The starting design was an 81-residue helical minibinder, set against the TIR-like domain-containing Thoeris protein ThsB from a Gammaproteobacteria bacterium. All structures and outcomes here were computed, with each change's effect inferred from a modelled interface rather than measured.

Target: MRPAPYCLCAPVTEKAIENVRANGGAGAYKDTHPWYLAQEMLAQARSRDETLVVLFASGEPEEFGWWAEIEDIDVEAFHRGTWETRCAFSGLRPVAEIFRPLDSVALYPGVEQLRREAIEPVTQHRQYLNRTLLRPYAIAETPPYVGREETAPEGGPEDAPKSGIN

Starting design: MESEEEREEREARLVVLFLRESPDRFSTSEELVRALREYARRNGISAESVLRILKENPERFPRGMLRMVGDIIEILEEQLQ

Predicted complex (target, then binder):
């Protein structure tokens, strides 16, 4: 299954990542902002038999250290108020050093900008991620290392042939 | 010259586009409605037109967004009393 052309980017604490690694490389990301666009992206990826991934940024300086596959995105809306987003993920894997800087990824330009570029290619514009644009989460072009020569997920047990034949 | 029918379609597209691309940046429905009204005002779309557009075009939104749209409608109705 190939990766979707766009991915998610989200900030995490170093402690949260340590806990995910200790628990088999899977977890859930929680946010009080609604991840409706991400939810739509997951649905589109599934309809195309593609994998949606998330890049996690942490530390000082804030850089990508880990990435994972999105399993589910649930947005619960409370009357006239607030949201709770739960983004389940698995298969936590390290990011190669050359792809650690936030500005190593280009942001998703949005539907309107893509439509404009299709009509007038000279209007093409690449904006790169930074700390401000990372929050609450960002959508970016999927890095080229996703879906190529996968390494074993960090914190996962050694794969036995039984149900884990891969 | 833009006909009334063309104007109504353009306005619906703009409102739907805003909500499909922008809601994830807001932490409350009140913030979202405030931003939607400002966006609409800058595009010459009255708050009453926004309300009508949302009520008349539910099929233009993903199912997962319909509760958000309903909440926006409730807030707008309250503000426009």
């Amino acid at each position: 299954m190939r990766p979707a052309p766009y991915c998610l980017c989200a900030p995490v604490t170093e402690k949260a990542i340590e806990n995910v690694r200790a628990n088999g490389g899977a977890g859930a990301y929680k946010d009080t902002h609604p991840w409706y666009l991400a939810q739509e992206m997951l649905a589109q990826a599934r309809s195309r038999d593609e994998t949606l991934v998330v890049l996690f940024a942490s530390g000082e300086p804030e850089e990508f250290g880990w990435w994972a596959e999105i399993e589910d995105i649930d947005v619960e809306a409370f009357h006239r108020g607030t949201w709770e987003t739960r983004c389940a993920f698995s298969g936590l894997r390290p990011v190669a050093e050359i792809f650690r800087p936030l500005d190593s990824v280009a942001l998703y330009p949005g539907v309107e900008q893509l439509r404009r570029e299709a009509i007038e290619p000279v209007t093409q514009h690449r904006q790169y991620l930074n700390r401000t644009l990372l929050r609450p989460y960002a959508i970016a072009e999927t890095p080229p290392y996703v879906g190529r020569e996968e390494t074993a997920p960090e914190g996962g047990p050694e794969d036995a042939p039984k149900s884990g034949i891969n | 010259m833009e006909s009334e029918e063309e104007r109504e379609e353009r306005e619906a597209r703009l409102v739907v586009l805003f909500l499909r691309e922008s809601p994830d940046r807001f932490s409350t429905s009140e913030e979202l409605v405030r931003a939607l009204r400002e966006y609409a005002r800058r595009n010459g779309i009255s708050a009453e037109s926004v309300l009508r557009i949302l009520k008349e075009n539910p099929e233009r939104f993903p199912r997962g967004m319909l509760r958000m749209v309903g909440d926006i409608i409730e807030i707008l109705e309250e503000q426009l009393q």

At the end of binder helix 1, D24 lay against target P34, W35, Y36 and Y137, hydrogen bonding to Y137 and the backbone of Y36 and L37. Nearby, binder R20 formed a salt bridge with target E40. From helix 4, M65 and M68 rested on target Y36, while binder E30 and E78 paired with target R80. This design was the first template, the best so far on which each variant was built.

Introducing P23K in helix 1 impaired predicted binding. Lysine touched target Y36 as proline had, but binder M65 left that ring and E30 lost its salt bridge to target R80. Those losses may have outweighed a new contact between binder M68 and target W83.

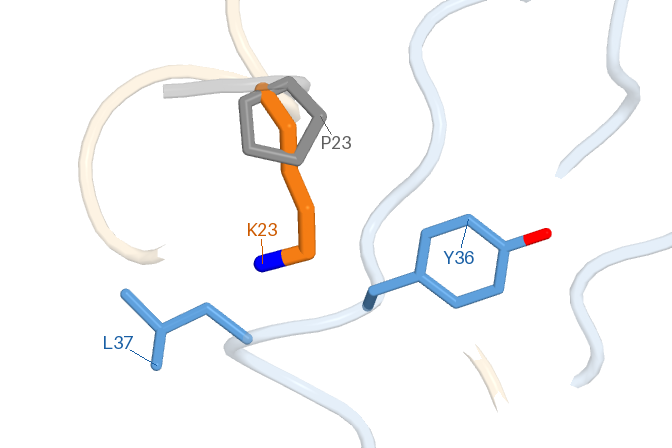
P23K beside target Y36 and L37, with the old side chain gray, the new one orange and target residues blue. These views use one predicted model apiece and draw its polar contacts as dashes; the text goes by what most predictions agree on, which may be fewer bonds.

For modelled binding, D24Q, F26D and E78D together were very harmful. The variant could not be placed reliably on the target. Losing the D24 hydrogen bonds or putting a charge in place of the loop's F26 could be responsible, but neither change was isolated.

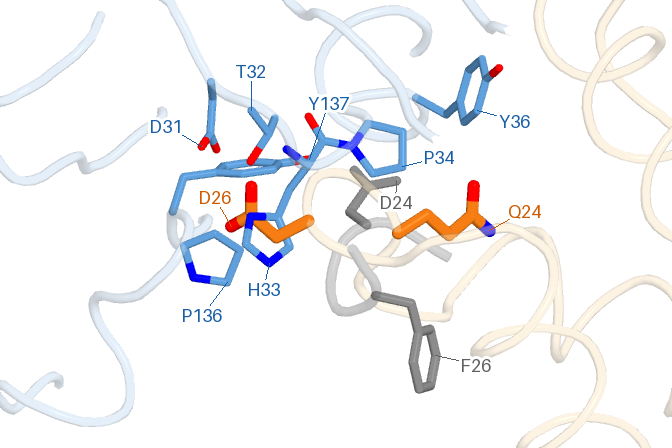
D24Q and F26D, laid onto the template's pose, near target H33, P34, Y36 and Y137.

With E21V, D24A and S27V, the predicted association deteriorated. V21 still touched target V111 but lost glutamate's hydrogen bond to its backbone, and V27 stayed against target H33. A24 kept only a contact with target Y137. A methyl group cannot replace a carboxylate's hydrogen bonds, which plausibly contributed.

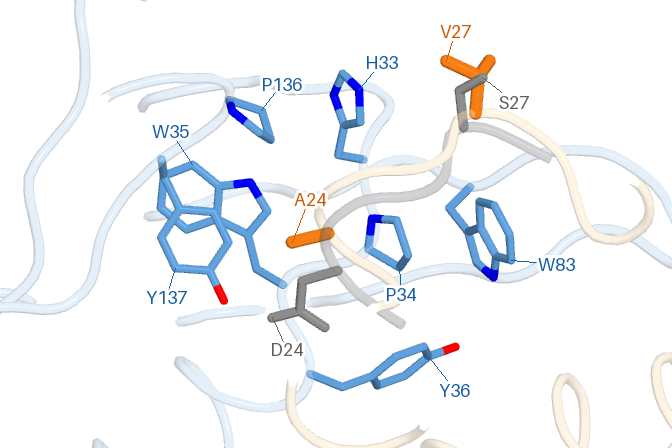
D24A and S27V among target H33, P34, W35, Y36 and Y137.

Placed in the template, L17H, D24W and R25L seemed unfavorable to predicted binding. W24 lay against target L37, P136 and Y137 and made a backbone hydrogen bond with P34, but aspartate's polar network was gone. L25 lost arginine's bond to the target R135 backbone, and H17 only grazed target L114. Added bulk apparently did not compensate.

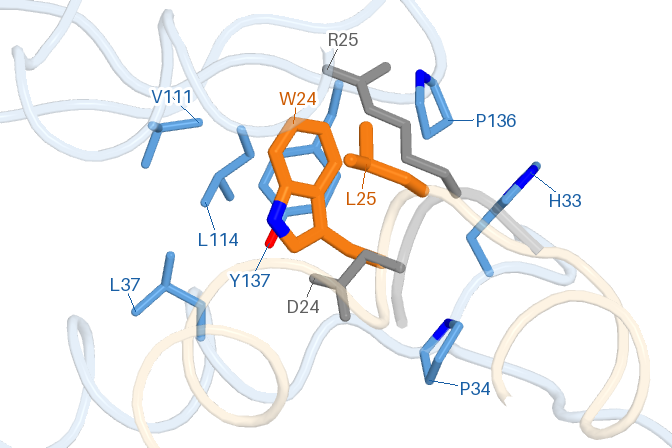
D24W and R25L near target P34, L37, P136 and Y137.

Introducing E21F and S29Q improved predicted binding, and this variant became the template. F21 traded glutamate's contacts with target V111 for nonpolar packing against L37. In helix 2, Q29 kept the backbone hydrogen bond with target G81, and its longer side chain reached the F78 backbone and W83. Either change could account for the gain, which came although binder R67 lost its hold on target A77.

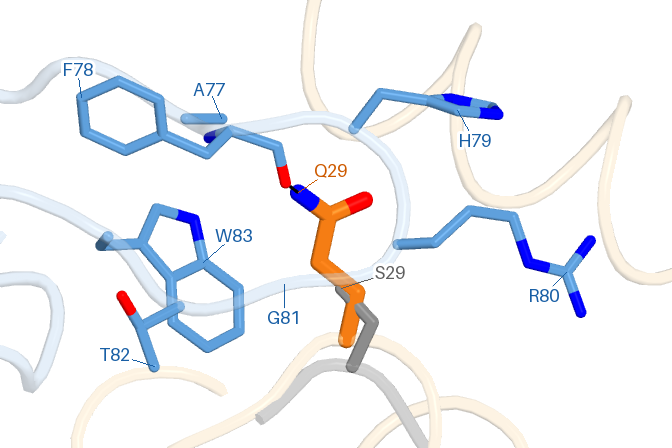
S29Q beside target F78, G81 and W83.

For expected binding, F21Y with F26E was very harmful. Y21 actually touched more of the target, adding Y108, V111 and L114 to L37. E26 skimmed target H33, P34 and W83 as phenylalanine had, while binder S27 lost H33. The contacts explained little, though the charge at 26 may have unsettled the binder's loop.

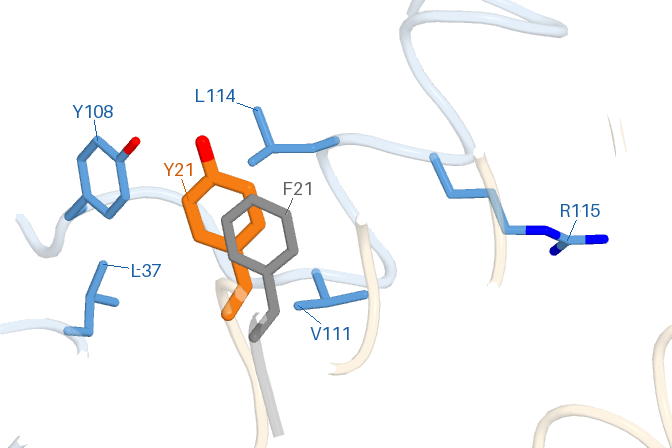
F21Y among target L37, Y108, V111 and L114.

With S27T and Q29N, the predicted association deteriorated sharply, leaving no dependable binding arrangement. Asparagine may be too short to reach target F78 and W83, and branched threonine may fit poorly beside target H33. The two effects could not be separated.

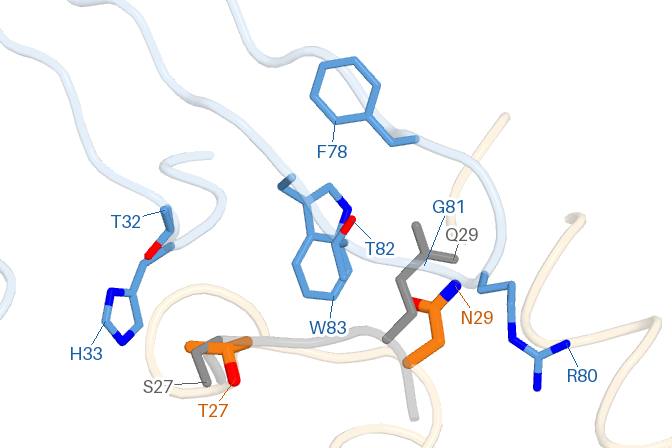
Q29N and S27T near target H33, F78, G81 and W83.

S22A, in helix 1, seemed inconsequential for predicted binding and was not kept. Serine had brushed target R115, whereas alanine touched I119. Binder R25 also lost a hydrogen bond to the target Y137 backbone, at no evident net cost.

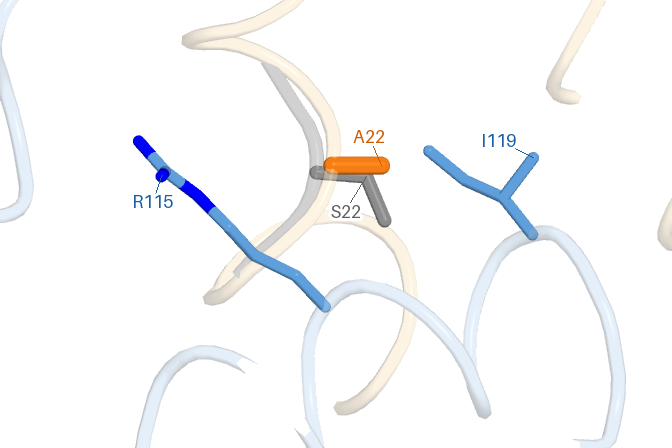
S22A near target R115 and I119.

Introducing S22Q improved predicted binding and gave the next template. The contacts did not explain this: glutamine only brushed target R115, like serine, and binder R25 lost its contacts with target R135, P136 and Y137. Glutamine's greater helix propensity is one possible reason, although alanine shares that property and had not helped.

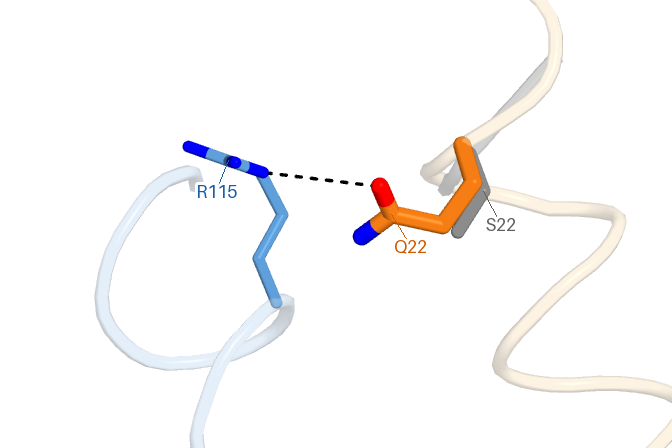
S22Q beside target R115.

For modelled binding, I75M in helix 4 was inconsequential and was dropped. Isoleucine had rested against target R80, which methionine hardly reached, suggesting that this packing contributed little.

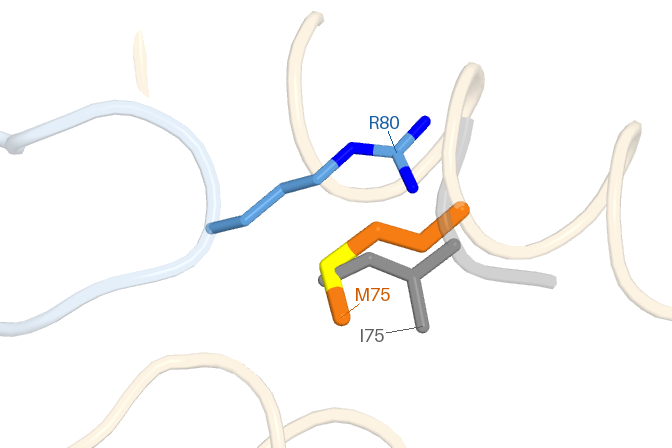
I75M beside target R80.

With D24P, G64A and R67K, the predicted association deteriorated greatly. The binder shifted, and its F21 left target L37. Proline, with neither a carboxylate nor a backbone NH, touched target P34 but made none of aspartate's hydrogen bonds. A64 and K67 remained marginal, near target Y36 and A77 respectively, so position 24 was the likeliest cause.

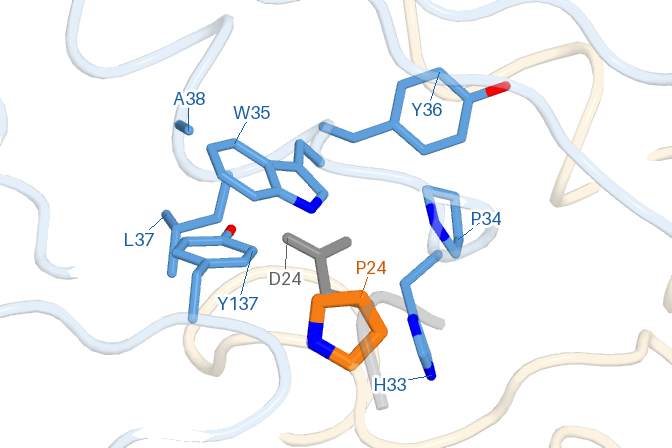
D24P near target P34, W35, Y36, L37 and Y137.

Q22V, F26K and M65R together seemed highly unfavorable to predicted binding. No trustworthy complex emerged. Charges replaced both the loop phenylalanine and the methionine that had covered target Y36, and valine suits a helix less well than glutamine. Any of these could have contributed.

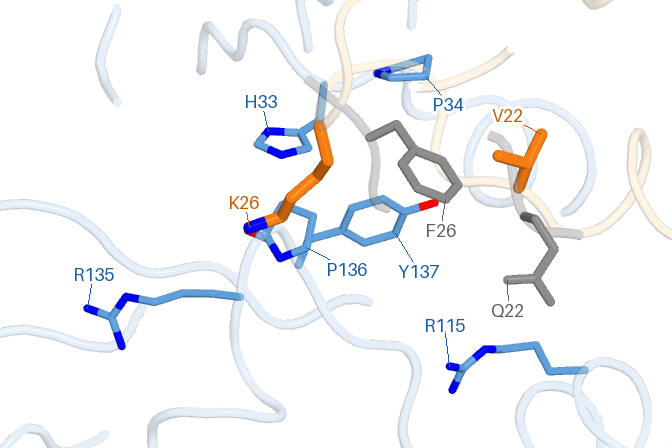
F26K and Q22V, laid onto the template's pose, near target H33, P34 and R115.

Introducing R25T, S27R and L32A greatly impaired predicted binding. T25 lost arginine's contact with target R115, and R27 exchanged packing on target H33 for a hydrogen bond to T32. In helix 2, A32 no longer reached target W83, while binder F21 moved from target L37 to V111. The lost nonpolar packing may have outweighed the new bond and a restored salt bridge from binder E30 to target R80.

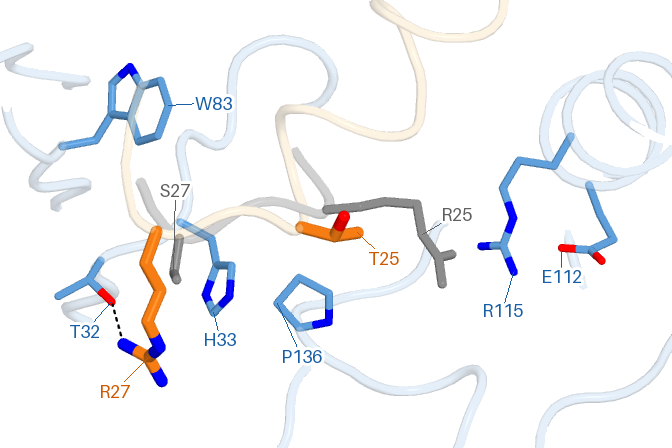
S27R and R25T near target T32, H33 and R115.

For expected binding, G64V in helix 4 made no real difference and was not retained. Valine lay against target Y36, which glycine had only approached, but covering more of this ring brought no apparent benefit.

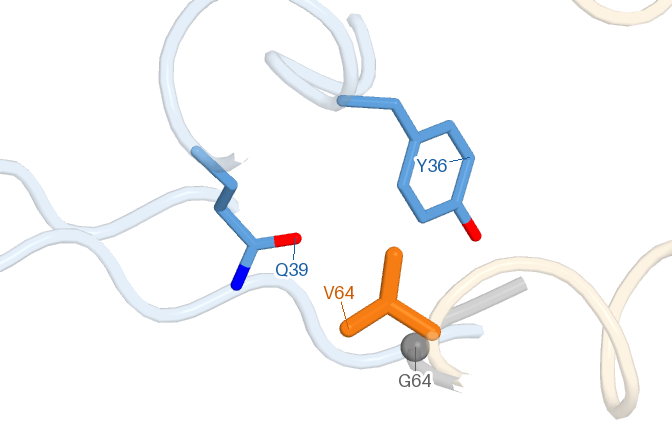
G64V beside target Y36 and Q39.

With P23A, S27G and E78D, the predicted association improved, and the template was updated. A23 stayed in light contact with target P34 and Y36. G27 gave up serine's packing against target H33 and skirted T32, H33, T82 and W83, perhaps letting the loop settle more easily. The shorter D78 kept the salt bridge to target R80 and also packed against it. Binder R25 regained hydrogen bonds to the target R135 and Y137 backbone. No single change could be credited, but E78D, also part of an earlier poor variant, was evidently tolerable here.

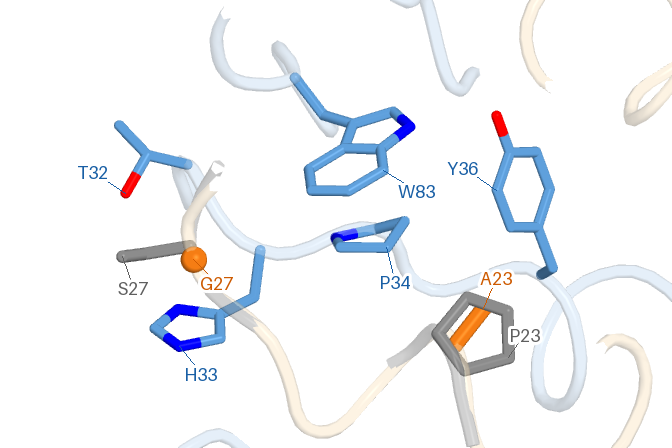
S27G and P23A near target T32, H33, P34, Y36 and W83.

R42Q, in helix 2, seemed inconsequential for predicted binding and was left out. Neither side chain made a persistent contact with the target.

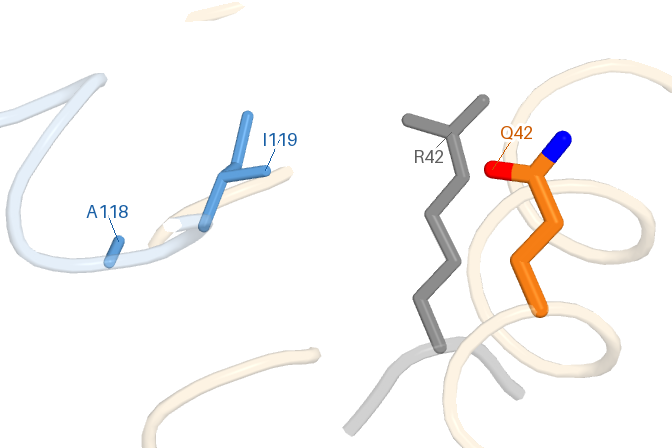
R42Q with target A118 and I119.

Introducing F26L, R42I and D71E severely impaired predicted binding. The model found no convincing placement. In the template, D71 on helix 4 had hydrogen bonded to target H79, a geometry that longer glutamate might miss. F26 had touched the target only lightly, so leucine may instead have disturbed the binder's own loop. An effect of I42 on the fold could not be excluded.

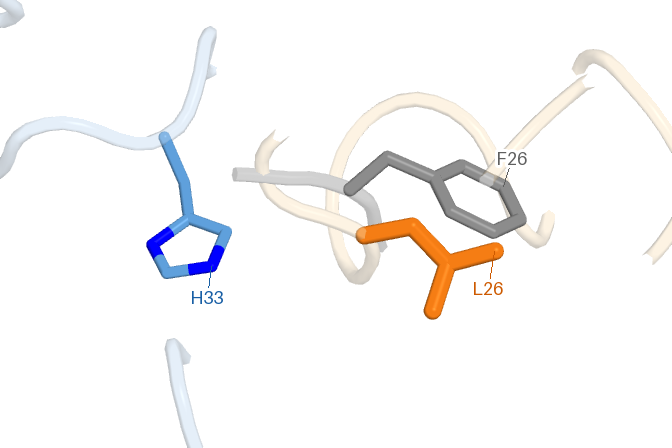
F26L beside target H33.

For modelled binding, Q22E, M65F and E74H together were inconsequential, and the template stood. E22 hydrogen bonded to the target V111 backbone, and F65 touched target L37 as well as Y36. However, H74 lost glutamate's contact with target H79, and binder Q29 and R25 lost bonds to the target F78 and Y137 backbone, respectively. Gains and losses may have cancelled.

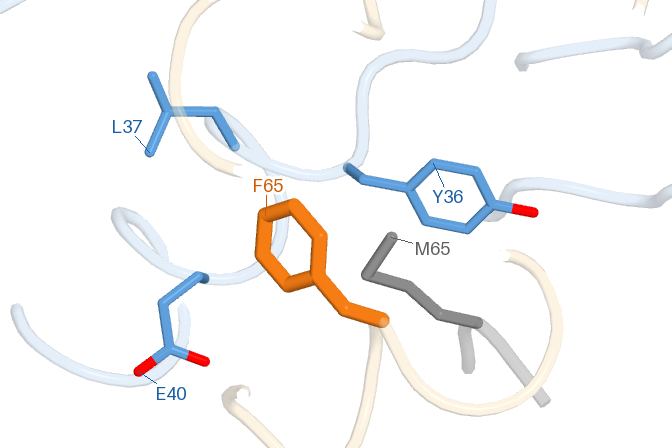
M65F beside target Y36, L37 and E40.

The best design carried E21F, S22Q, P23A, S27G, S29Q and E78D. Its predicted binding was far better than that of the starting design, and its interface was modelled with confidence.

Final design: MESEEEREEREARLVVLFLRFQADRFGTQEELVRALREYARRNGISAESVLRILKENPERFPRGMLRMVGDIIEILEDQLQ

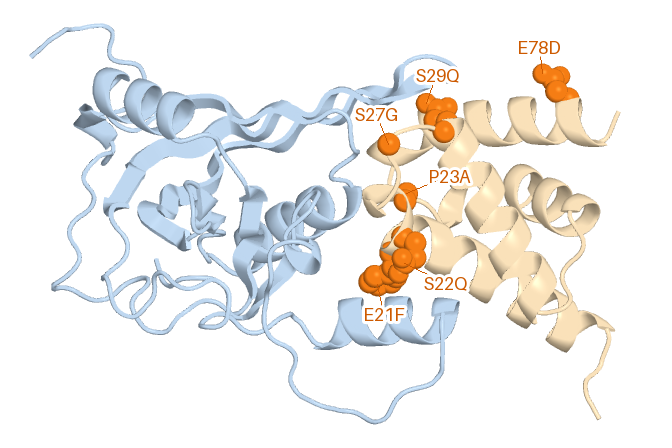
The final complex, with the target pale blue, the binder pale orange and side chains that differ from the start as orange spheres.

For this target, the predictions favored aspartate at binder position 24, hydrogen bonding to target Y137 and the backbone of Y36 and L37. Around it, the best design placed phenylalanine at 21 against target L37 and L114, arginines at 20 and 25 toward target E40 and the R135 and Y137 backbone, and nonpolar side chains at 65 and 68 over target Y36. Glutamine was preferred at 22, for unclear reasons, and small residues at 23 and 27 accompanied a gain. Along the target's F78 to W83 stretch, the favored arrangement had binder Q29 bonding to the backbone, L32 against target W83, D71 toward target H79, and acids at 30 and 78 pairing with target R80.

The predictions argued against lysine at 23 and against replacing D24 or F26, or enlarging residue 27. Every variant that did so fared worse, although those at 24, 26 and 27 always carried other changes too. Extra contacts alone, as at position 64, did not guarantee better predicted binding.